Substitutions in a nanobody designed against a DUF302 protein

The target was a DUF302 domain-containing protein from Actinomycetota.

Target sequence: MDFTYKRVCHSGFESTVEAVERSIRSFGFVVERAHDLQATLAAKGFAIQPLRIYELSTMIHMNEAPGCSAKISQCRVHVYVEGEVVYVSAIRSAVLDGDFEVEDASAHGQLVEQQVVGLVDAATA

Starting nanobody, numbered sequentially: QVQLVESGGGLVQAGDSLRLSCAASGLTGDPIVMGWFRQAPGREREFVASILWNGSTTYGTDSVKGRFAISRDNAKNTMYLQMNSLKPEDTAVYYCAAFGISPSGPVTLYWGQGTQVTVSS

In silico complex, binder last:
């Protein structure tokens, strides 16, 4: 089950990109890959509006007790323009979290989603 | 194996309309970007239009903007190009292209084999 979260930004595209990058670090995410798709596609003859994509990972602790295991979770954040408005959106695919028992997977997913909401809200505040 | 298959081309008269389709298969999710290019004999391949996963569109020139409309149906992995008020200068082979990010792979550009559109005066 995919998770998505989207907010409108009140700043310009590049200012929003800077805010997203700062928020990624503040919320404990690591950038696995970053893409400037407008530039990449322009080199191949494709024209698109500004689009920046971050493939992120984070370590999520399921339990605070000593000896608890931690899991790596992944998501993707887009900064893009539609019309004259800048947006930040995030998506997390349940497939990227690996295998969990149903209850463990649900609790893990909720913690990741809370972190992603925080990341996006902080970047678009 | 990713495959893009164009259809809907043909011979029409100036002023007519055509709708091109591009069916994508073998993709591991929705392509981030899909688009149309065209190439007339003896000319360079020309960007026509693109559409993002979120429906955002871009057109290559003012002459196609307003006459052509790109759209996509993510549920069917199919992109469309509605071409209205066709002119002889629209005659070309039209190519579908797709550009995607996989969770574990590089960003990759895929091309279809093309469909011929011929507009007679």
């Amino acid at each position: 089950m995919d998770f998505t979260y989207k907010r409108v930004c009140h700043s310009g595209f590049e200012s929003t990109v800077e805010a997203v990058e700062r928020s990624i670090r503040s919320f404990g995410f690591v950038v696995e890959r970053a893409h400037d798709l407008q530039a990449t596609l322009a080199a191949k003859g494709f024209a698109i509006q500004p689009l920046r994509i971050y493939e992120l990972s984070t370590m999520i602790h399921m339990n605070e007790a000593p000896g608890c295991s931690a899991k790596i979770s992944q998501c993707r954040v887009h900064v893009y323009v539609e019309g004259e408005v800048v947006y930040v959106s995030a998506i997390r695919s349940a497939v990227l979290d690996g295998d969990f028992e149903v209850e463990d997977a649900s609790a893990h997913g909720q913690l990741v989603e809370q972190q992603v909401v925080g990341l996006v809200d902080a970047a678009t505040a | 194996q990713v495959q893009l298959v164009e259809s809907g081309g043909g011979l029409v008269q100036a002023g007519d309309s055509l709708r091109l389709s591009c069916a994508a298969s073998g993709l591991t999710g929705d392509p981030i970007v899909m688009g149309w290019f065209r190439q007339a004999p003896g000319r360079e391949r020309e960007f026509v239009a693109s559409i993002l996963w979120n429906g955002s569109t871009t057109y290559g020139t003012d002459s196609v903007k307003g006459r052509f409309a790109i759209s996509r149906d993510n549920a069917k992995n199919t992109m469309y190009l509605q071409m209205n008020s066709l002119k002889p200068e629209d005659t070309a082979v039209y190519y579908c292209a797709a550009f995607g990010i996989s969770p574990s792979g590089p960003v990759t550009l895929y091309w279809g084999q093309g469909t011929q559109v011929t507009v007679s005066s």

Nothing was measured; all structures and effects on binding were computed predictions.

In trial 1, modeling I32N (CDR1), L52F (CDR2) and I101L (CDR3) destabilized the complex. The original side chains had rested on target Leu37, Ile48 and Ile53, respectively. A polar asparagine or bulky phenylalanine may have suited this aliphatic surface poorly, but the variant could not be placed reliably. The starting design remained the parent.

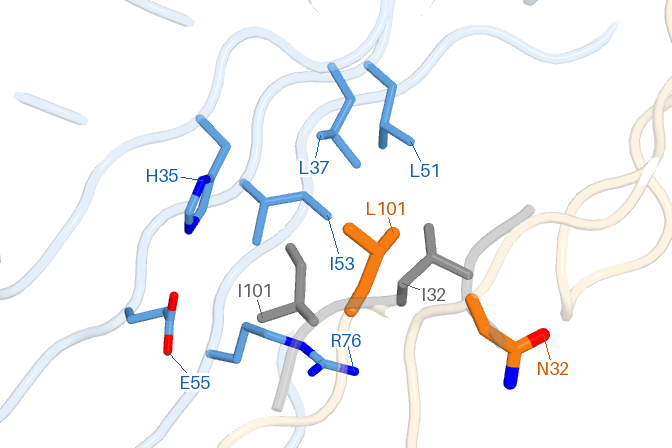
I101L and I32N are overlaid on the parent's pose near target His35, Leu37 and Ile53, with old side chains gray, new ones orange and target residues blue. Each close-up shows one of several predicted models, with close polar atoms joined by dashes; the text goes by what most predictions agree on, which may be fewer bonds.

The trial 2 variant, G35M (CDR1) with S50L and T58Y (CDR2), was predicted to bind more loosely than the parent. Binder Gly35 and Ser50 had bordered target Phe46, with Ser50 hydrogen-bonding to the backbone of target Ala47 and Thr58 lying against that alanine. Leucine cannot make this bond, and the larger side chains may have caused crowding, although the new geometry was uncertain.

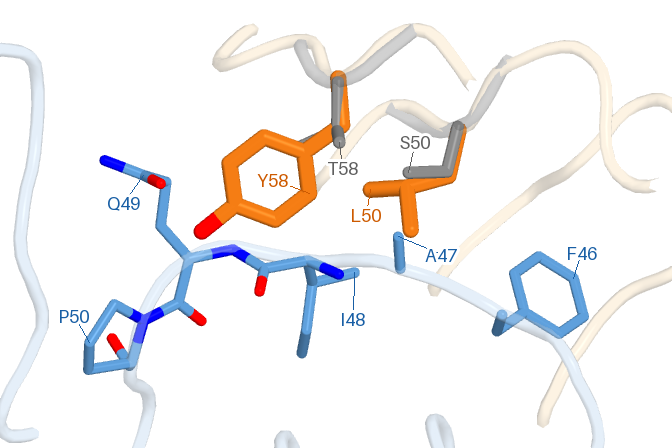
T58Y and S50L are overlaid on the parent's pose beside target Phe46, Ala47 and Gln49.

Introduced into the parent in trial 3, V33Y (CDR1) and L109Q (CDR3) produced a predicted loss in binding. Both original residues had touched target Phe46, with Val33 also reaching target Leu41 and Leu109 reaching target Lys44. No dependable pose emerged, leaving added bulk or polarity around the ring as a tentative explanation.

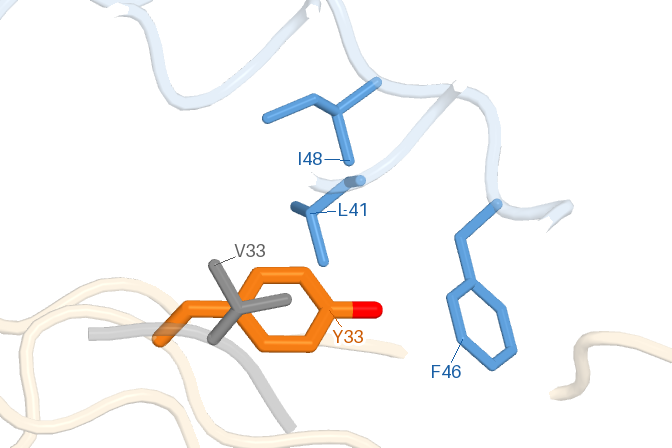
V33Y is shown with target Leu41, Phe46 and Ile48.

In trial 4, predicted engagement by the I32Q and P103R variant persisted essentially unchanged. Binder residue 32 traded target Leu37 for Ile53 and a hydrogen bond to His78, while CDR3 residue 103 left target Leu96 and only grazed Arg33. Gains and losses may have balanced, and the parent was kept.

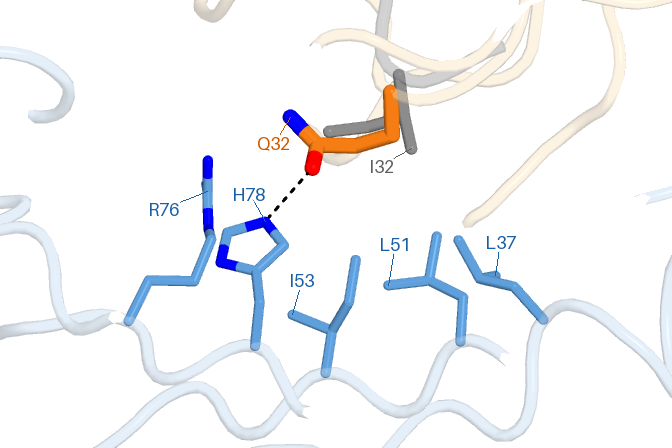
I32Q is shown with target Leu37, Ile53 and His78.

When P31Y and V33A (CDR1) and F99V (CDR3) were modeled in trial 5, the complex was greatly stabilized, and this variant became the parent. Binder residue 31 had no stable contact before or after. Ala33 kept target Phe46 but released Leu41. Phe99 had spanned target Leu37, Thr40, Leu41 and Lys44, whereas Val99 sat on Leu41 and Phe46.

Elsewhere, binder Ile101 left target Ile53, but CDR2 gained hydrogen bonds from Ser56 to the target Val81 backbone and from Thr57 and Thr58 to target Gln49. Smaller side chains may have let the nanobody seat differently, though no substitution was tested alone.

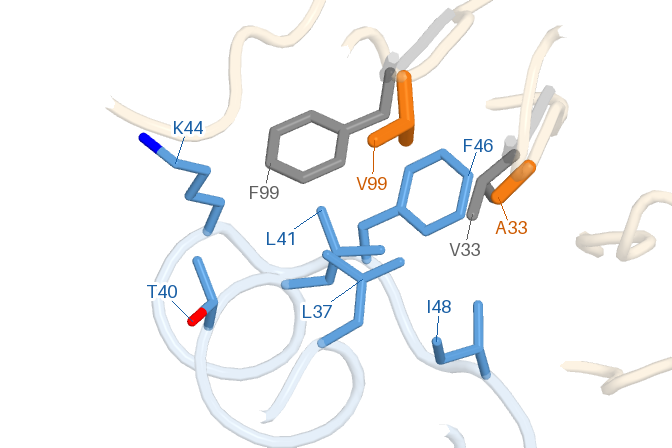
F99V and V33A are shown with target Leu37, Leu41 and Phe46.

The trial 6 variant, S50D, I101L and L109F, was predicted to be a looser binder and was dropped. Leu101 added target Ile53 and Arg76 to its His35 contact, and Phe109 extended from target Phe46 onto the neighboring helix. However, Asp50 lost serine's bond to the target Ala47 backbone, which binder Thr58 took up, and the bonds from binder Ser56 and Thr57 disappeared. A carboxylate beside Phe46 and the disturbed CDR2 may have outweighed the extra packing.

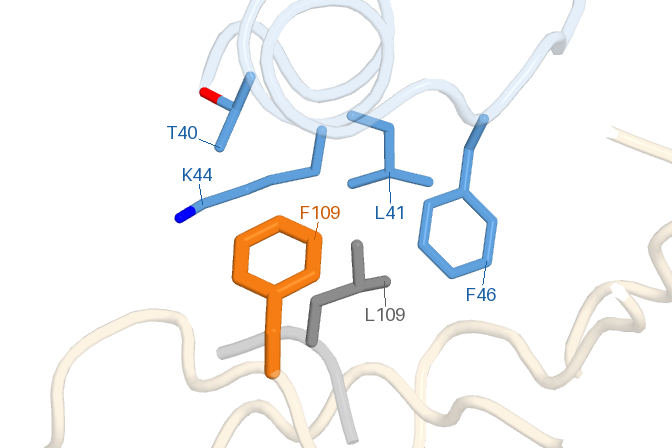
L109F is shown with target Thr40, Leu41, Lys44 and Phe46.

Introduced into CDR3 in trial 7, P103S and V107P produced no net change in predicted binding and were not kept. Ser103 preserved a hydrogen bond to target Arg33 through its own backbone, which requires no particular side chain. Residue 107 stayed on target Leu37 and exchanged Thr40 for His35.

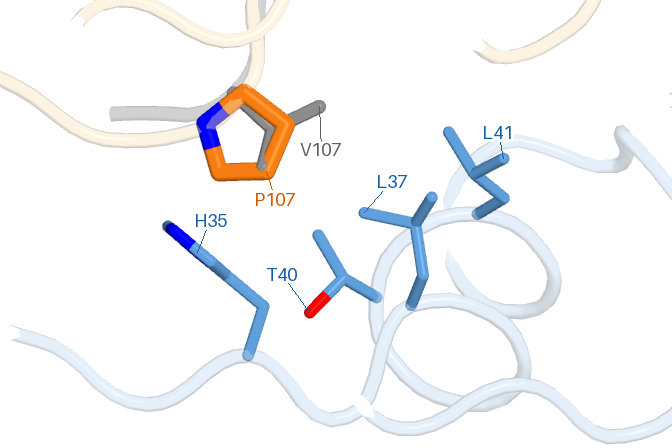
V107P is shown with target His35, Leu37 and Thr40.

In trial 8, predicted engagement by the S56V and P103S variant intensified, making it the parent. In CDR2, Val56 gave up serine's bond to the target Val81 backbone and nestled against Gln49, Tyr80 and Glu82. Ser103 retained the backbone bond to target Arg33 and Ser102 gained one, while Trp53 left target Tyr80 and Thr57 lost its bond to target Gln49. Valine's larger nonpolar surface plausibly helped, but its effect was not isolated.

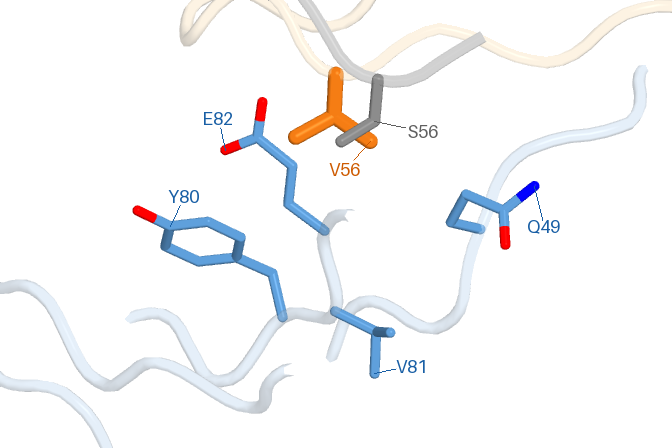
S56V is shown with target Gln49, Tyr80, Val81 and Glu82.

The trial 9 variant, S102G, S103N and V107Y, was predicted to bind on par with the parent, which was retained. Residues 102 and 103 lost their bonds to target Arg33. Tyr107 covered target His35, Leu37 and Ile53, where valine had touched Leu37 and Thr40, and Ile101 left His35. The ring's packing may have offset these losses.

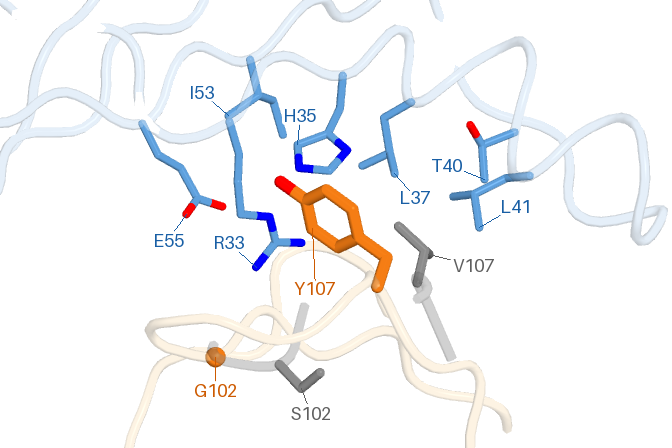
V107Y and S102G are shown with target Arg33, His35, Leu37 and Ile53.

Introduced in trial 10, I32L, I101L and L109I left predicted binding about the same and were not adopted. Leu32 still met target Leu37 and Ile53, Leu101 still met target His35, and Ile109 added target Leu41 to Lys44 and Phe46. These sites apparently accepted either branching of a similarly sized hydrophobic chain.

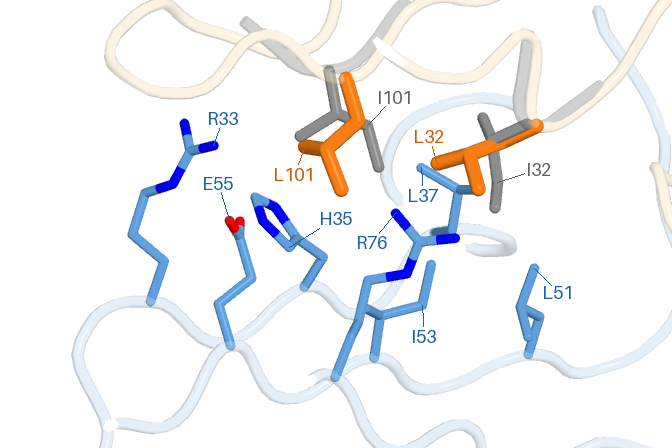
I32L and I101L are shown with target His35, Leu37 and Ile53.

In trial 11, predicted engagement by the S50D, L52Q and L109N variant waned sharply. Ser50 had bonded to target Ala47, Leu52 had covered target Ile48 and Leu51, and Leu109 had lain against target Lys44 and Phe46. Burying charged or amide groups on this largely nonpolar patch was probably costly, although no trustworthy pose was available to show it.

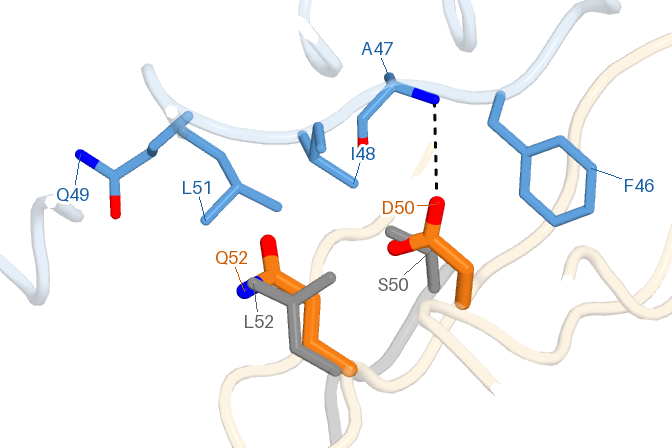
S50D and L52Q are shown with target Phe46, Ala47, Ile48 and Leu51.

When S50R, V99P and S103R were modeled in trial 12, the complex was severely destabilized, and its arrangement was unresolved. Arginine may have been too large for serine's place beside target Phe46 and Ala47. Proline could also have distorted CDR3 where Val99 had met target Leu41 and Phe46.

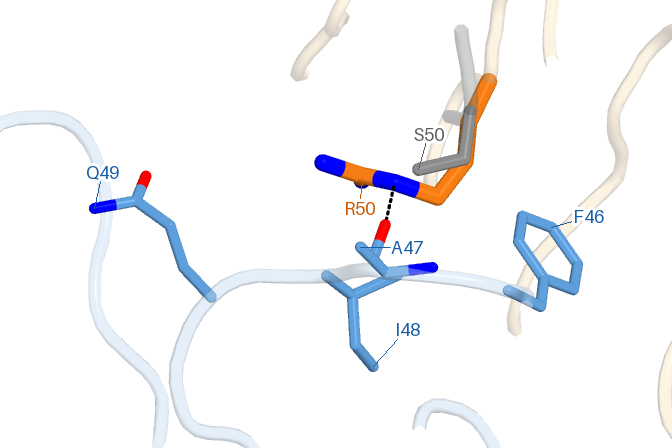
S50R is shown with target Phe46, Ala47 and Ile48.

The trial 13 variant, S103R and V107P, was predicted to match the parent and did not replace it. The backbone bonds to target Arg33 disappeared, Arg103 reached target Val95, and Pro107 lay on target His35 and Leu37. Tolerance of Arg103 here suggested that the preceding loss owed more to S50R or V99P.

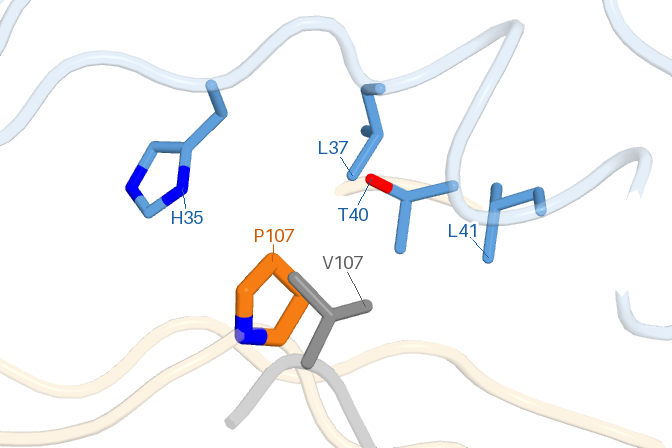
V107P is shown beside target His35, Leu37, Thr40 and Leu41.

Introduced in trial 14, V99F and S102R produced no net change in computed binding and were set aside. Phe99 kept target Leu41 but exchanged Phe46 for Leu37, Arg102 preserved the backbone bond to target Arg33, and Ile101 regained target Ile53. A small residue 99 thus seemed dispensable here, cautioning against crediting F99V alone for the trial 5 gain.

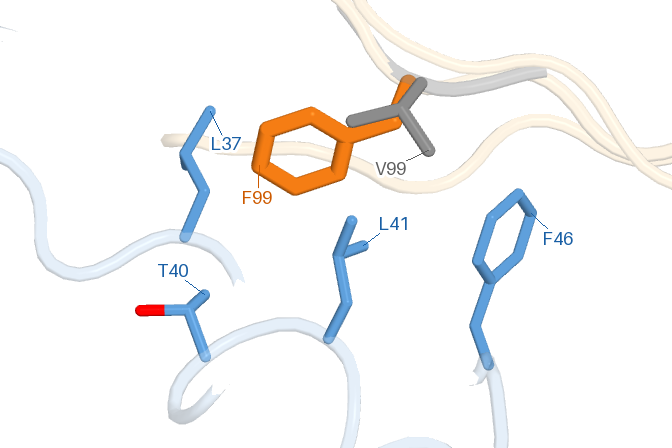
V99F is shown with target Leu37, Leu41 and Phe46.

In trial 15, predicted engagement by the V99I and L109F variant held steady, and the parent stood. Ile99 retained target Leu41 and Phe46, Phe109 kept target Lys44 while shifting from Phe46 to Leu41, and Ser102 lost its bond to target Arg33. Both substituted sites appeared to accommodate larger hydrophobic groups.

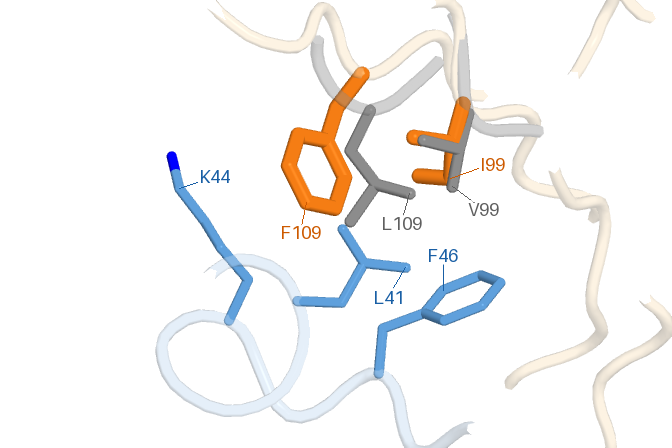
L109F and V99I are shown with target Leu41, Lys44 and Phe46.

When T58S and V107D were modeled in trial 16, the complex was strongly destabilized. Thr58 had packed against target Ala47 and Ile48 and hydrogen-bonded to Gln49, whereas Ser58 merely brushed them. Asp107 lost valine's packing on target Leu37 and Thr40, and Val56 left target Gln49. The missing threonine methyl, a charge near Leu37, or both could have been responsible.

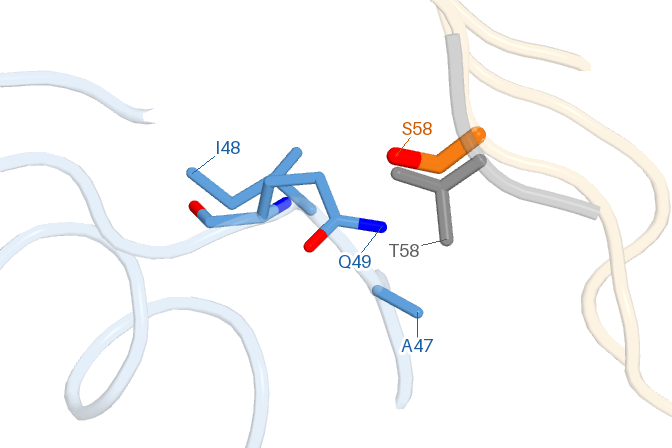
T58S is shown with target Ala47, Ile48 and Gln49.

The trial 17 variant, G35Y (CDR1) and G105N (CDR3), was predicted to bind far more loosely than the parent. The glycines had only skimmed target Phe46 and Arg33, respectively. The new contacts could not be established, but tyrosine may have filled space needed by Phe46, as methionine perhaps did in trial 2.

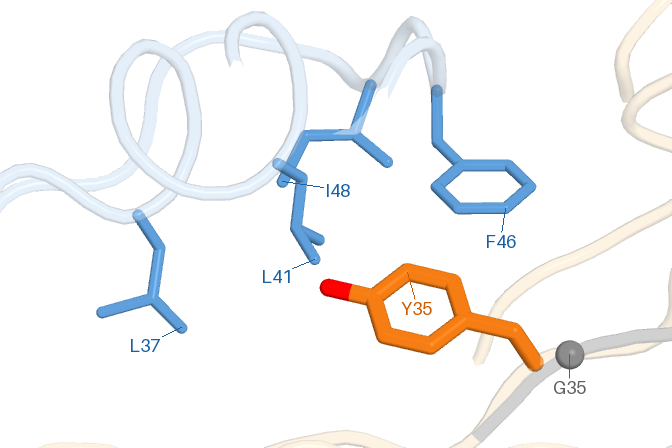
G35Y is shown with target Leu41, Phe46 and Ile48.

Introduced in trial 18, S103T and G105S produced no net change in predicted binding and were not carried forward. Thr103 kept the backbone bond to target Arg33, and Ser105 formed another where glycine had made only glancing contact. The contacts did not explain why this brought no benefit.

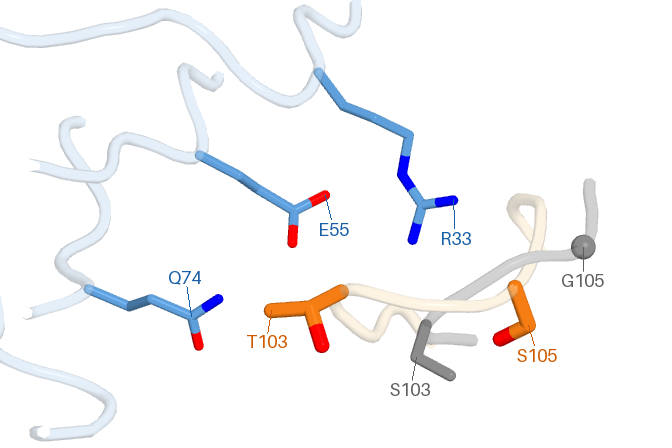
S103T and G105S are shown with target Arg33, Glu55 and Gln74.

The best design was that of trial 8, which carried P31Y, V33A, S56V, F99V and P103S and was predicted to bind far better than the starting nanobody.

Final sequence: QVQLVESGGGLVQAGDSLRLSCAASGLTGDYIAMGWFRQAPGREREFVASILWNGVTTYGTDSVKGRFAISRDNAKNTMYLQMNSLKPEDTAVYYCAAVGISSSGPVTLYWGQGTQVTVSS

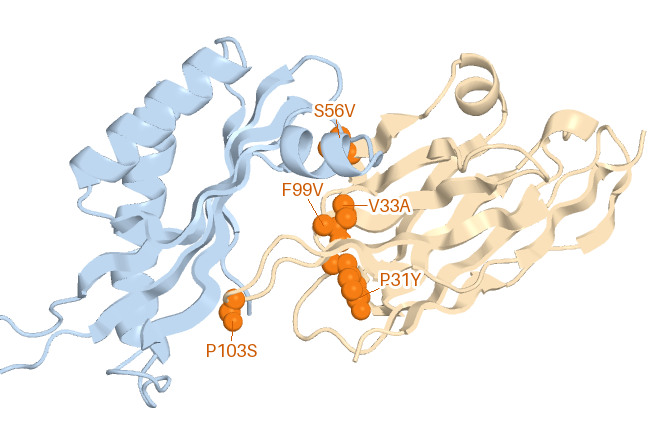
The final complex is shown with the target pale blue, the binder pale orange and side chains that differ from the start as orange spheres.

Overall, the predictions favored a binder that cradled the target loop from Gly45 to Gln49. Target Phe46 was surrounded by small binder residues (Ala33, Gly35, Ser50 and Ala97) and hydrophobic ones (Phe37, Val99 and Leu109). Binder Ser50 and Thr58 hydrogen-bonded to the loop backbone, while Phe47 and Leu52 packed alongside. Binder Trp53 and Val56 extended the interface to target His78 and Tyr80.

The predictions tolerated varied hydrophobic residues at binder positions 99, 101, 107 and 109, and diverse side chains at 102 and 103. Judging from combined substitutions, they disfavored bulk at 33 and 35, bulk or charge at 50, replacement of Leu52 or Thr58, proline at 99, aspartate at 107 and polar amides at 109.